Client: What is the target, and where does the binder sit?

Consultant: It is tRNA pseudouridine synthase A from Gemmatimonadota, or possibly one domain of it. The binder, a nanobody, sits on a site made mostly of strands and neighboring loops. Nothing here is measured: structures and binding effects alike are computational predictions.

Client: Here is the target: MNAVKDNRLKLILHYDGSAFHGWQIQPEERTVQGELEAALEQLTSTHRPVIGSGRTDRGVHATGQVAVASLPNTWQPKKLEKALSAVLPKDIWIKSVEPASPGFHPRYDAVTRTYLYQLGLSSEARSPFHRHWCWPLAKPLEKRLLQSAAGTILGEHSFKAFAKSGQPERGDGCTVHESSWEPWEDLGLMLRVTADRFLHHMVRYLVGTMVDIAGGKRPLEDLPRLLQEPDGKLRTSPPAPPTGLFLHHVTYPARSSVRSSSSTNK

And the starting nanobody: EVQLLESGGGEVQPGGSLRLSCAASGFTFSDYWMHWYRQAPGKQREWVSTISYDGRTVYAESVKGRFTISRDNAKNTLYLQMSSLRAEDTAVYYCARVYRSMHEDDVWGQGTLVTVKP

The predicted pose of the binder on its target:
Amino acid sequence: MNAVKDNRLKLILHYDGSAFHGWQIQPEERTVQGELEAALEQLTSTHRPVIGSGRTDRGVHATGQVAVASLPNTWQPKKLEKALSAVLPKDIWIKSVEPASPGFHPRYDAVTRTYLYQLGLSSEARSPFHRHWCWPLAKPLEKRLLQSAAGTILGEHSFKAFAKSGQPERGDGCTVHESSWEPWEDLGLMLRVTADRFLHHMVRYLVGTMVDIAGGKRPLEDLPRLLQEPDGKLRTSPPAPPTGLFLHHVTYPARSSVRSSSSTNK
Amino acid sequence: EVQLLESGGGEVQPGGSLRLSCAASGFTFSDYWMHWYRQAPGKQREWVSTISYDGRTVYAESVKGRFTISRDNAKNTLYLQMSSLRAEDTAVYYCARVYRSMHEDDVWGQGTLVTVKP
Repeated sequence: MNAVKDNRLKLILHYDGSAFHGWQIQPEERTVQGELEAALEQLTSTHRPVIGSGRTDRGVHATGQVAVASLPNTWQPKKLEKALSAVLPKDIWIKSVEPASPGFHPRYDAVTRTYLYQLGLSSEARSPFHRHWCWPLAKPLEKRLLQSAAGTILGEHSFKAFAKSGQPERGDGCTVHESSWEPWEDLGLMLRVTADRFLHHMVRYLVGTMVDIAGGKRPLEDLPRLLQEPDGKLRTSPPAPPTGLFLHHVTYPARSSVRSSSSTNK
Repeated sequence: EVQLLESGGGEVQPGGSLRLSCAASGFTFSDYWMHWYRQAPGKQREWVSTISYDGRTVYAESVKGRFTISRDNAKNTLYLQMSSLRAEDTAVYYCARVYRSMHEDDVWGQGTLVTVKP
């Protein structure tokens, strides 16, 4: 009956996306948001909506998803962290819980997001201990072409050609701050891509196209054409599988130092 | 402890130039992509420029052709050479290191103020 004063809490979490139909709640499907909201309702006896920094598709993993929820003020960060770890399924892990300002929005306040894409080039990438975390191609690719392709997308472009259907409300322009292929263990290569925003399926279409370029199935020049002529006849390669994709990190501005005034009365 | 310390800010007339520096310590600077961001009063922090560990550079469209990012790995120092400064460039400028692994945090400097006076 009583209105409880709420505090906003910021969650940083990992999930193995393989058993989820993505982040976003949808009817009769297991989703990451759904499991989080169910756990919070179990703990608080009330429905607590969870807002994420970005949606991930079916099968996509995260090692740095950020979410926010409002809970009764009796819930402290460490208490919630322990309680969630006790009730959440094993494929979701709460890395940390911290206070969020009343106006904090995990999506709109984000400066950038970083995705990783793990590409398995060796036969060992098909091991049961590796295949669930990569695209296990298990064949060589021209590394120089992969790096050239990654460099092509740096800066501000229209990424309309690399988006699954529809025109996003906020347009199709994205600004890529980082894009490079790095070694991934002894198993292959990993794309690191950081941008101010990403369109639906964007990284998967980019990787699929880069892999075809590096495998000789299409010329490197197709990539700038897709960026420059998004309404043209040229199409991307099929999107890379979600098994290699991780929402790795979301960057926010540093918190301001709390300035306390000892001159406050009463 | 990982630290970034900006310097070189100040007041300048429109069309003027400034060179910002960011001294890095507590990590292997040469391994990281490094960034400049800025935040004008009442606005969100916006990206300005990035330099990769091997020297590739990229710029926000608003500063392209006017700003130059560079690094000196021997001195663990990141630079931003700003020229043709405009009133809209007035902001606190931050250098940043984005984390590479789940065991690291983003690192921001405290910022250095650049004011372009009319």

Numbering runs sequentially along each chain. What does Y99P in the binder's CDR3 do?

Consultant: Y99P is strongly disfavored by the calculation. Y99 rests against target H248 and H249, whereas the variant has no reliable pose. Proline removes the aromatic ring and restricts the backbone, and either might matter. The starting design remains the template, meaning the best design so far, on which each variant is built.

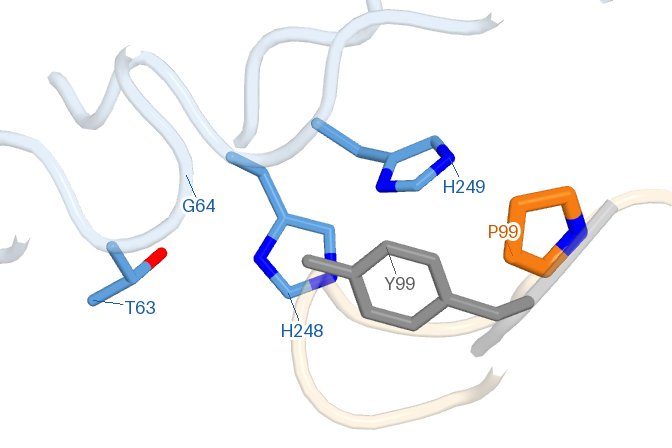
Y99P is laid onto the template's pose near target H248 and H249, with the old side chain gray, the new one orange and target residues blue. Dashes in these pictures mark polar contacts in a single prediction; some don't hold up in repeat predictions, and the text doesn't count them.

Client: What about W33Y+T50K+S101H?

Consultant: It underperforms badly in silico. W33 in CDR1 lies against target L154, E178 and S179, while T50 in CDR2 grazes target H177 and S101 in CDR3 grazes target H248. The variant cannot be placed with confidence, and no single substitution can be blamed.

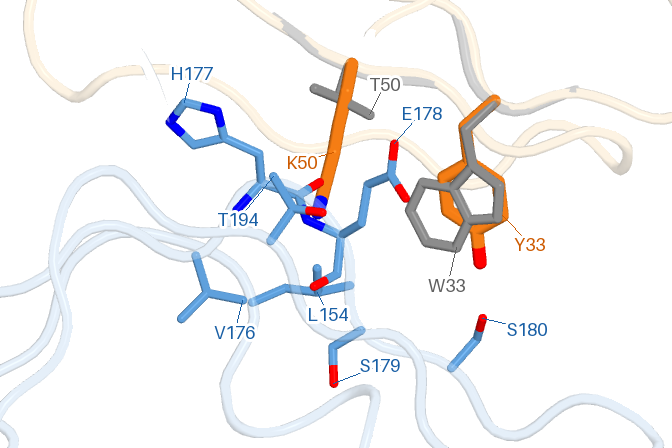
W33Y and T50K are laid onto the template's pose near target L154, H177, E178 and S179.

Client: And V98L?

Consultant: With V98L the modelled interaction gets much stronger, and this becomes the template. Both side chains only brush target E178 and T251, with leucine also reaching target T112 and T194 instead of T114. Elsewhere, binder H35 settles against target H177, and binder T50 and E61 gain hydrogen bonds involving backbone atoms with target H177 and E156, respectively. Binder M102 loses its backbone bond to target K95. The longer side chain may help mainly by adjusting how the nanobody sits.

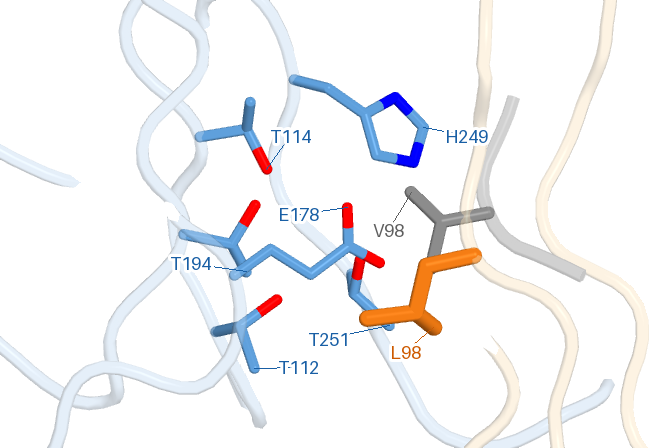
V98L is shown with target T112, T114, E178, T194 and T251.

Client: How does S101G+D106G fare?

Consultant: The calculation disfavors it heavily. G101 gains a backbone hydrogen bond to target H248, but G106 gives up the aspartate's packing and hydrogen bonds with target H249 and T251. The pose shifts, and binder T50, V58 and E61 lose contacts. Losing a polar anchor is a plausible cause, though two glycines could also loosen CDR3.

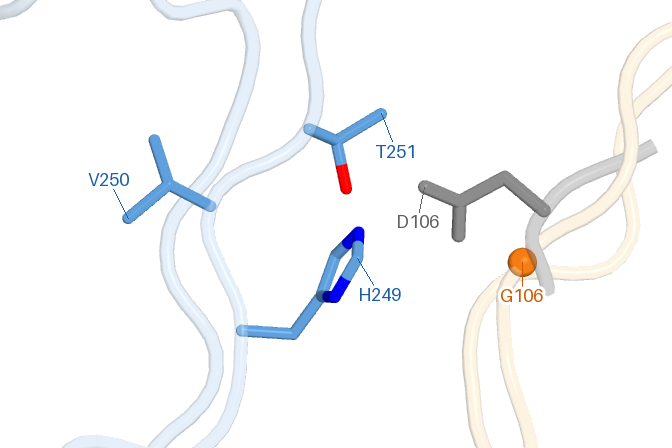
D106G is shown with target H249, V250 and T251.

Client: What happens with M102F?

Consultant: The modelled interaction is essentially unchanged, so the template keeps methionine. M102 skims target K95, while F102 lays its ring against target H14. That new contact brings no evident predicted gain here.

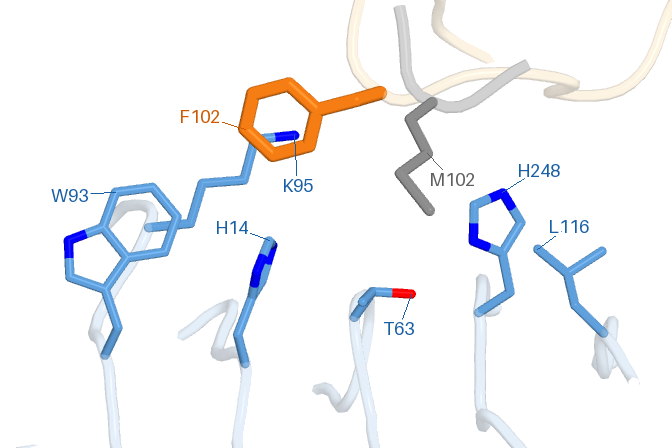
M102F is shown with target H14, T63 and K95.

Client: And W33L?

Consultant: W33L makes the modelled interaction far weaker. Tryptophan spreads across target L154, E178 and S179, and with leucine no dependable pose emerges. A smaller, branched side chain probably cannot cover this strand surface as a flat ring does.

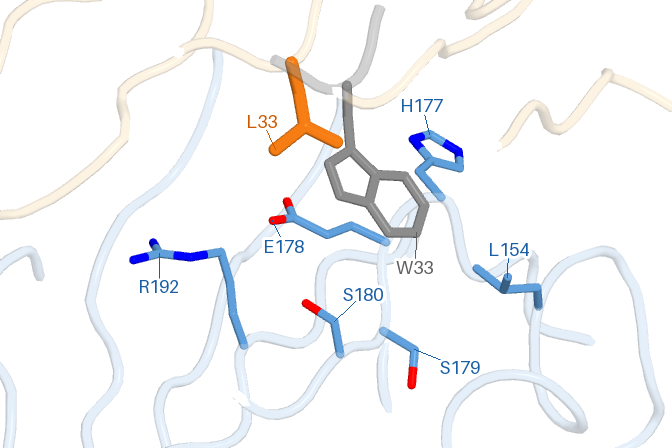
W33L is shown with target L154, E178 and S179.

Client: What does H35Y+V58H give?

Consultant: A variant that underperforms by a wide margin in silico. Binder H35 sits against target H177 and E178 and hydrogen-bonds to the latter, while binder V58 meets target L154. The variant's placement is uncertain. Tyrosine may be too long for the histidine's spot, or histidine too polar beside leucine, but the effects are not separated.

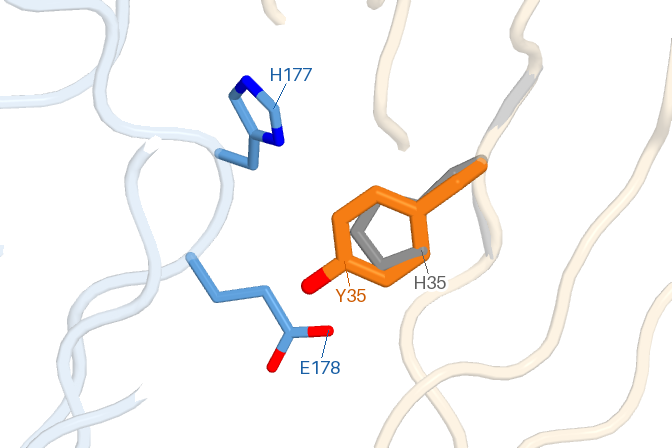
H35Y is laid onto the template's pose beside target H177 and E178.

Client: How about R100K in CDR3?

Consultant: R100K is sharply disfavored by the calculation. Arginine lightly touches target E182 and R192, and lysine lightly touches target R192 and H248. Binder W108 also loses its packing against target V111. The charge is the same, and these modest contact changes do not explain so large a drop.

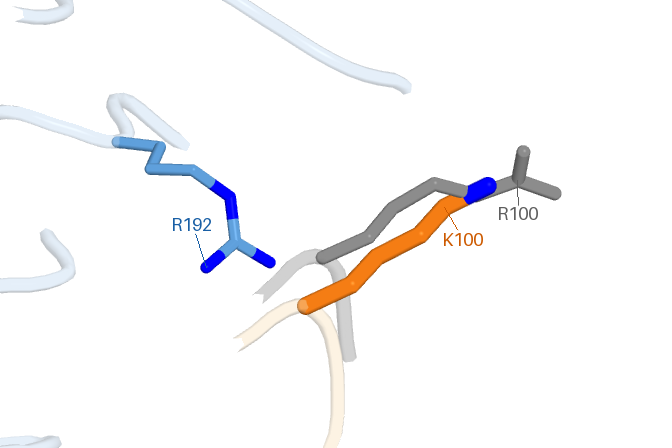
R100K is shown with target R192.

Client: And T50D+L98I+S101D?

Consultant: The modelled interaction weakens greatly. In the template, T50 hydrogen-bonds to the backbone of target H177, while binder L98 and S101 make only glancing contacts. The variant has no trustworthy pose. Extra negative charge near target E178 could be unwelcome, but that is an inference from a combined change.

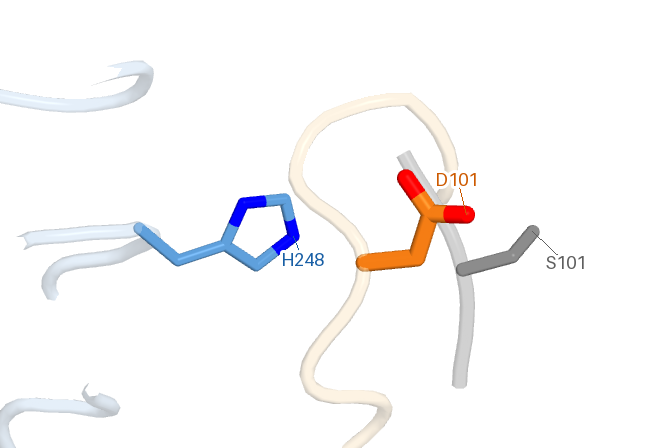
S101D is laid onto the template's pose beside target H248.

Client: What of T50Q+M102L+D106Q?

Consultant: It falls far below the template in silico. It replaces T50, which bonds to target H177, D106, which bonds to target H249 and T251, and M102, which just reaches target K95. With no reliable pose, I can only suggest that the longer glutamines fail to reproduce those hydrogen bonds.

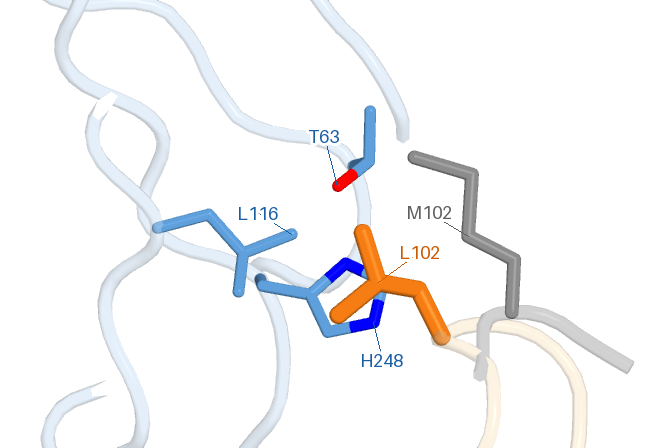
M102L is laid onto the template's pose near target T63, L116 and H248.

Client: How does W33Y+D105E do?

Consultant: The calculation strongly disfavors it. Binder D105 has no steady target contact, whereas W33 covers target L154, E178 and S179. The variant cannot be positioned confidently. The smaller ring may fit poorly in this setting, though E105 could also disturb CDR3.

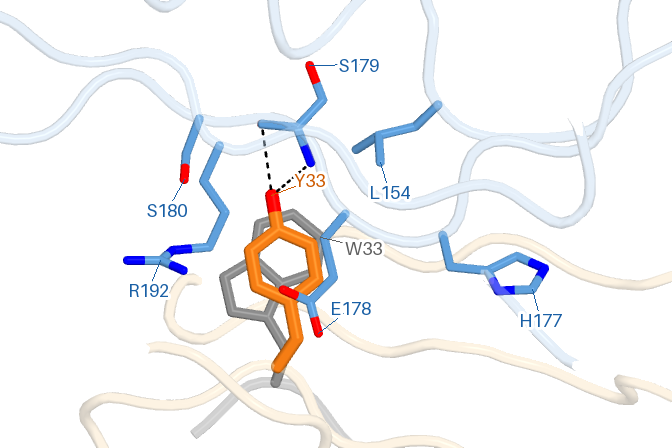
W33Y is shown with target L154, E178, S179 and S180.

Client: And R56K+Y99P?

Consultant: This pair outperforms the template in silico and takes its place. In CDR2, R56 only grazes target Q147, G151 and L154, whereas K56 rests against L154, plausibly through its hydrocarbon stem. P99 sits against target H249 where Y99 met H248, and binder L98 gains packing with target T194. Binder E61 and D106 lose hydrogen bonds to target E156 and T251, respectively, and binder W108 stops packing against target V111.

Y99P alone is disfavored in the starting design, so its effect seems to depend on its company, perhaps L98 or K56. Neither new substitution can take sole credit.

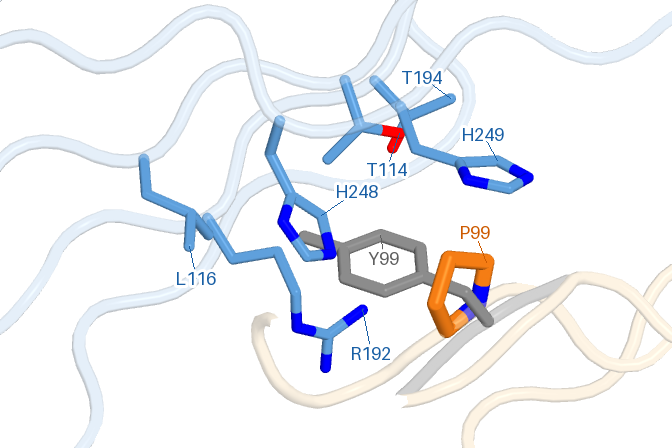
Y99P is shown with target R192, T194, H248 and H249.

Client: What does P99E do?

Consultant: With P99E the modelled interaction gets much weaker. Proline rests against target H249, and the glutamate variant has no convincing pose. The loop may now rely on proline's rigidity, or a charge may be unsuitable where both tyrosine and proline offer a ring to pack.

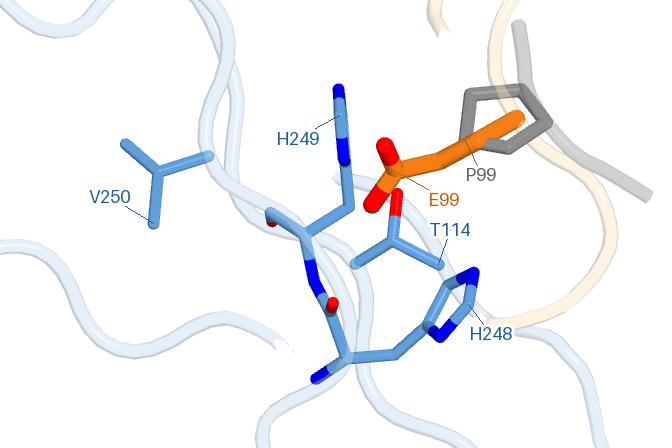
P99E is laid onto the template's pose near target T114, H248 and H249.

Client: And W33Y+L98P+M102F?

Consultant: It is favored by the calculation and becomes the template. W33 covers target L154, E178, S179 and S180, while Y33 lies against target E178 and R192 and hydrogen-bonds to S180, combining a flat ring with a polar group. P98 only brushes target E178 and R192, where L98 packed against E178 and T194. F102 replaces methionine's faint contacts with packing against target H14 and T63 and a backbone hydrogen bond to target K95.

Binder Y53 also gains hydrogen bonds to target S180 and E182, while binder Y37 loses contacts with target T112 and H177. Since W33Y appears in two disfavored variants and M102F alone is neutral in an earlier template, the gain probably depends on the combination or its background.

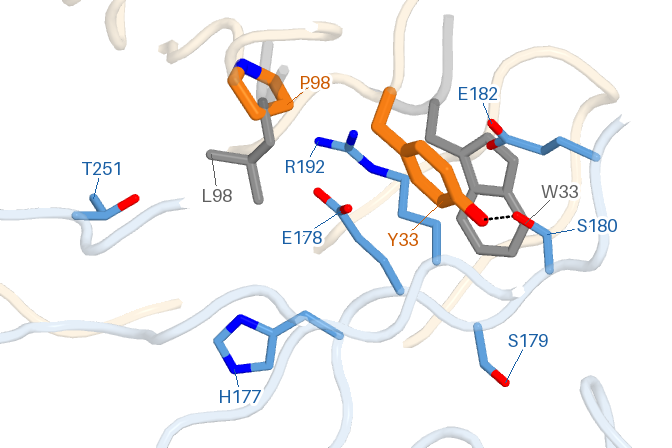
W33Y and L98P are shown with target E178, S180, E182 and R192.

Client: Which design is best overall?

Consultant: That variant, which carries W33Y+R56K+V98P+Y99P+M102F relative to the start. It far outperforms the start in silico, and its interface is confidently predicted.

Its sequence is: EVQLLESGGGEVQPGGSLRLSCAASGFTFSDYYMHWYRQAPGKQREWVSTISYDGKTVYAESVKGRFTISRDNAKNTLYLQMSSLRAEDTAVYYCARPPRSFHEDDVWGQGTLVTVKP

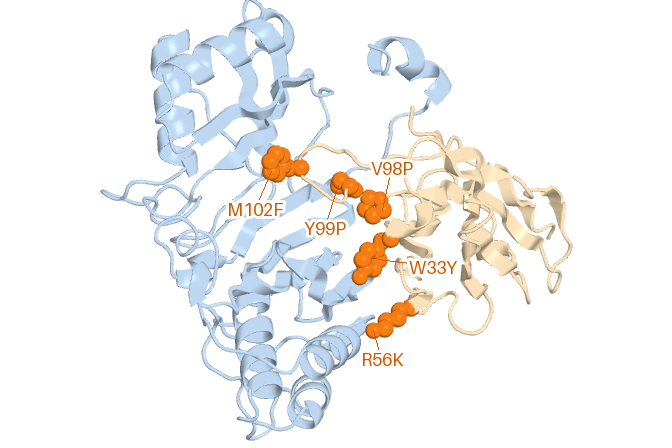
The whole final complex is shown with the target pale blue, the binder pale orange and side chains that differ from the start as orange spheres.

Client: So what does this target want from a binder?

Consultant: The predictions favor rings and hydrogen-bonding groups laid across its strands. Around target E178, S180 and E182, that means an aromatic residue at binder position 33, together with H35 and Y53. At target H249 and T251, it means the short, acidic binder D106. Binder F102 covers target H14 and T63, and binder V58 offers a nonpolar partner to target L154. The framework contributes too, with W47 against target T175 and H177 and W108 against target P253 and A254, although no variant tests those two.

The predictions favor leucine over valine at binder position 98, and favor Y33, P98 and P99 only in particular combinations. They argue against W33L, P99E and R100K and, less certainly because the evidence comes from combined substitutions, against replacing H35, T50 or D106.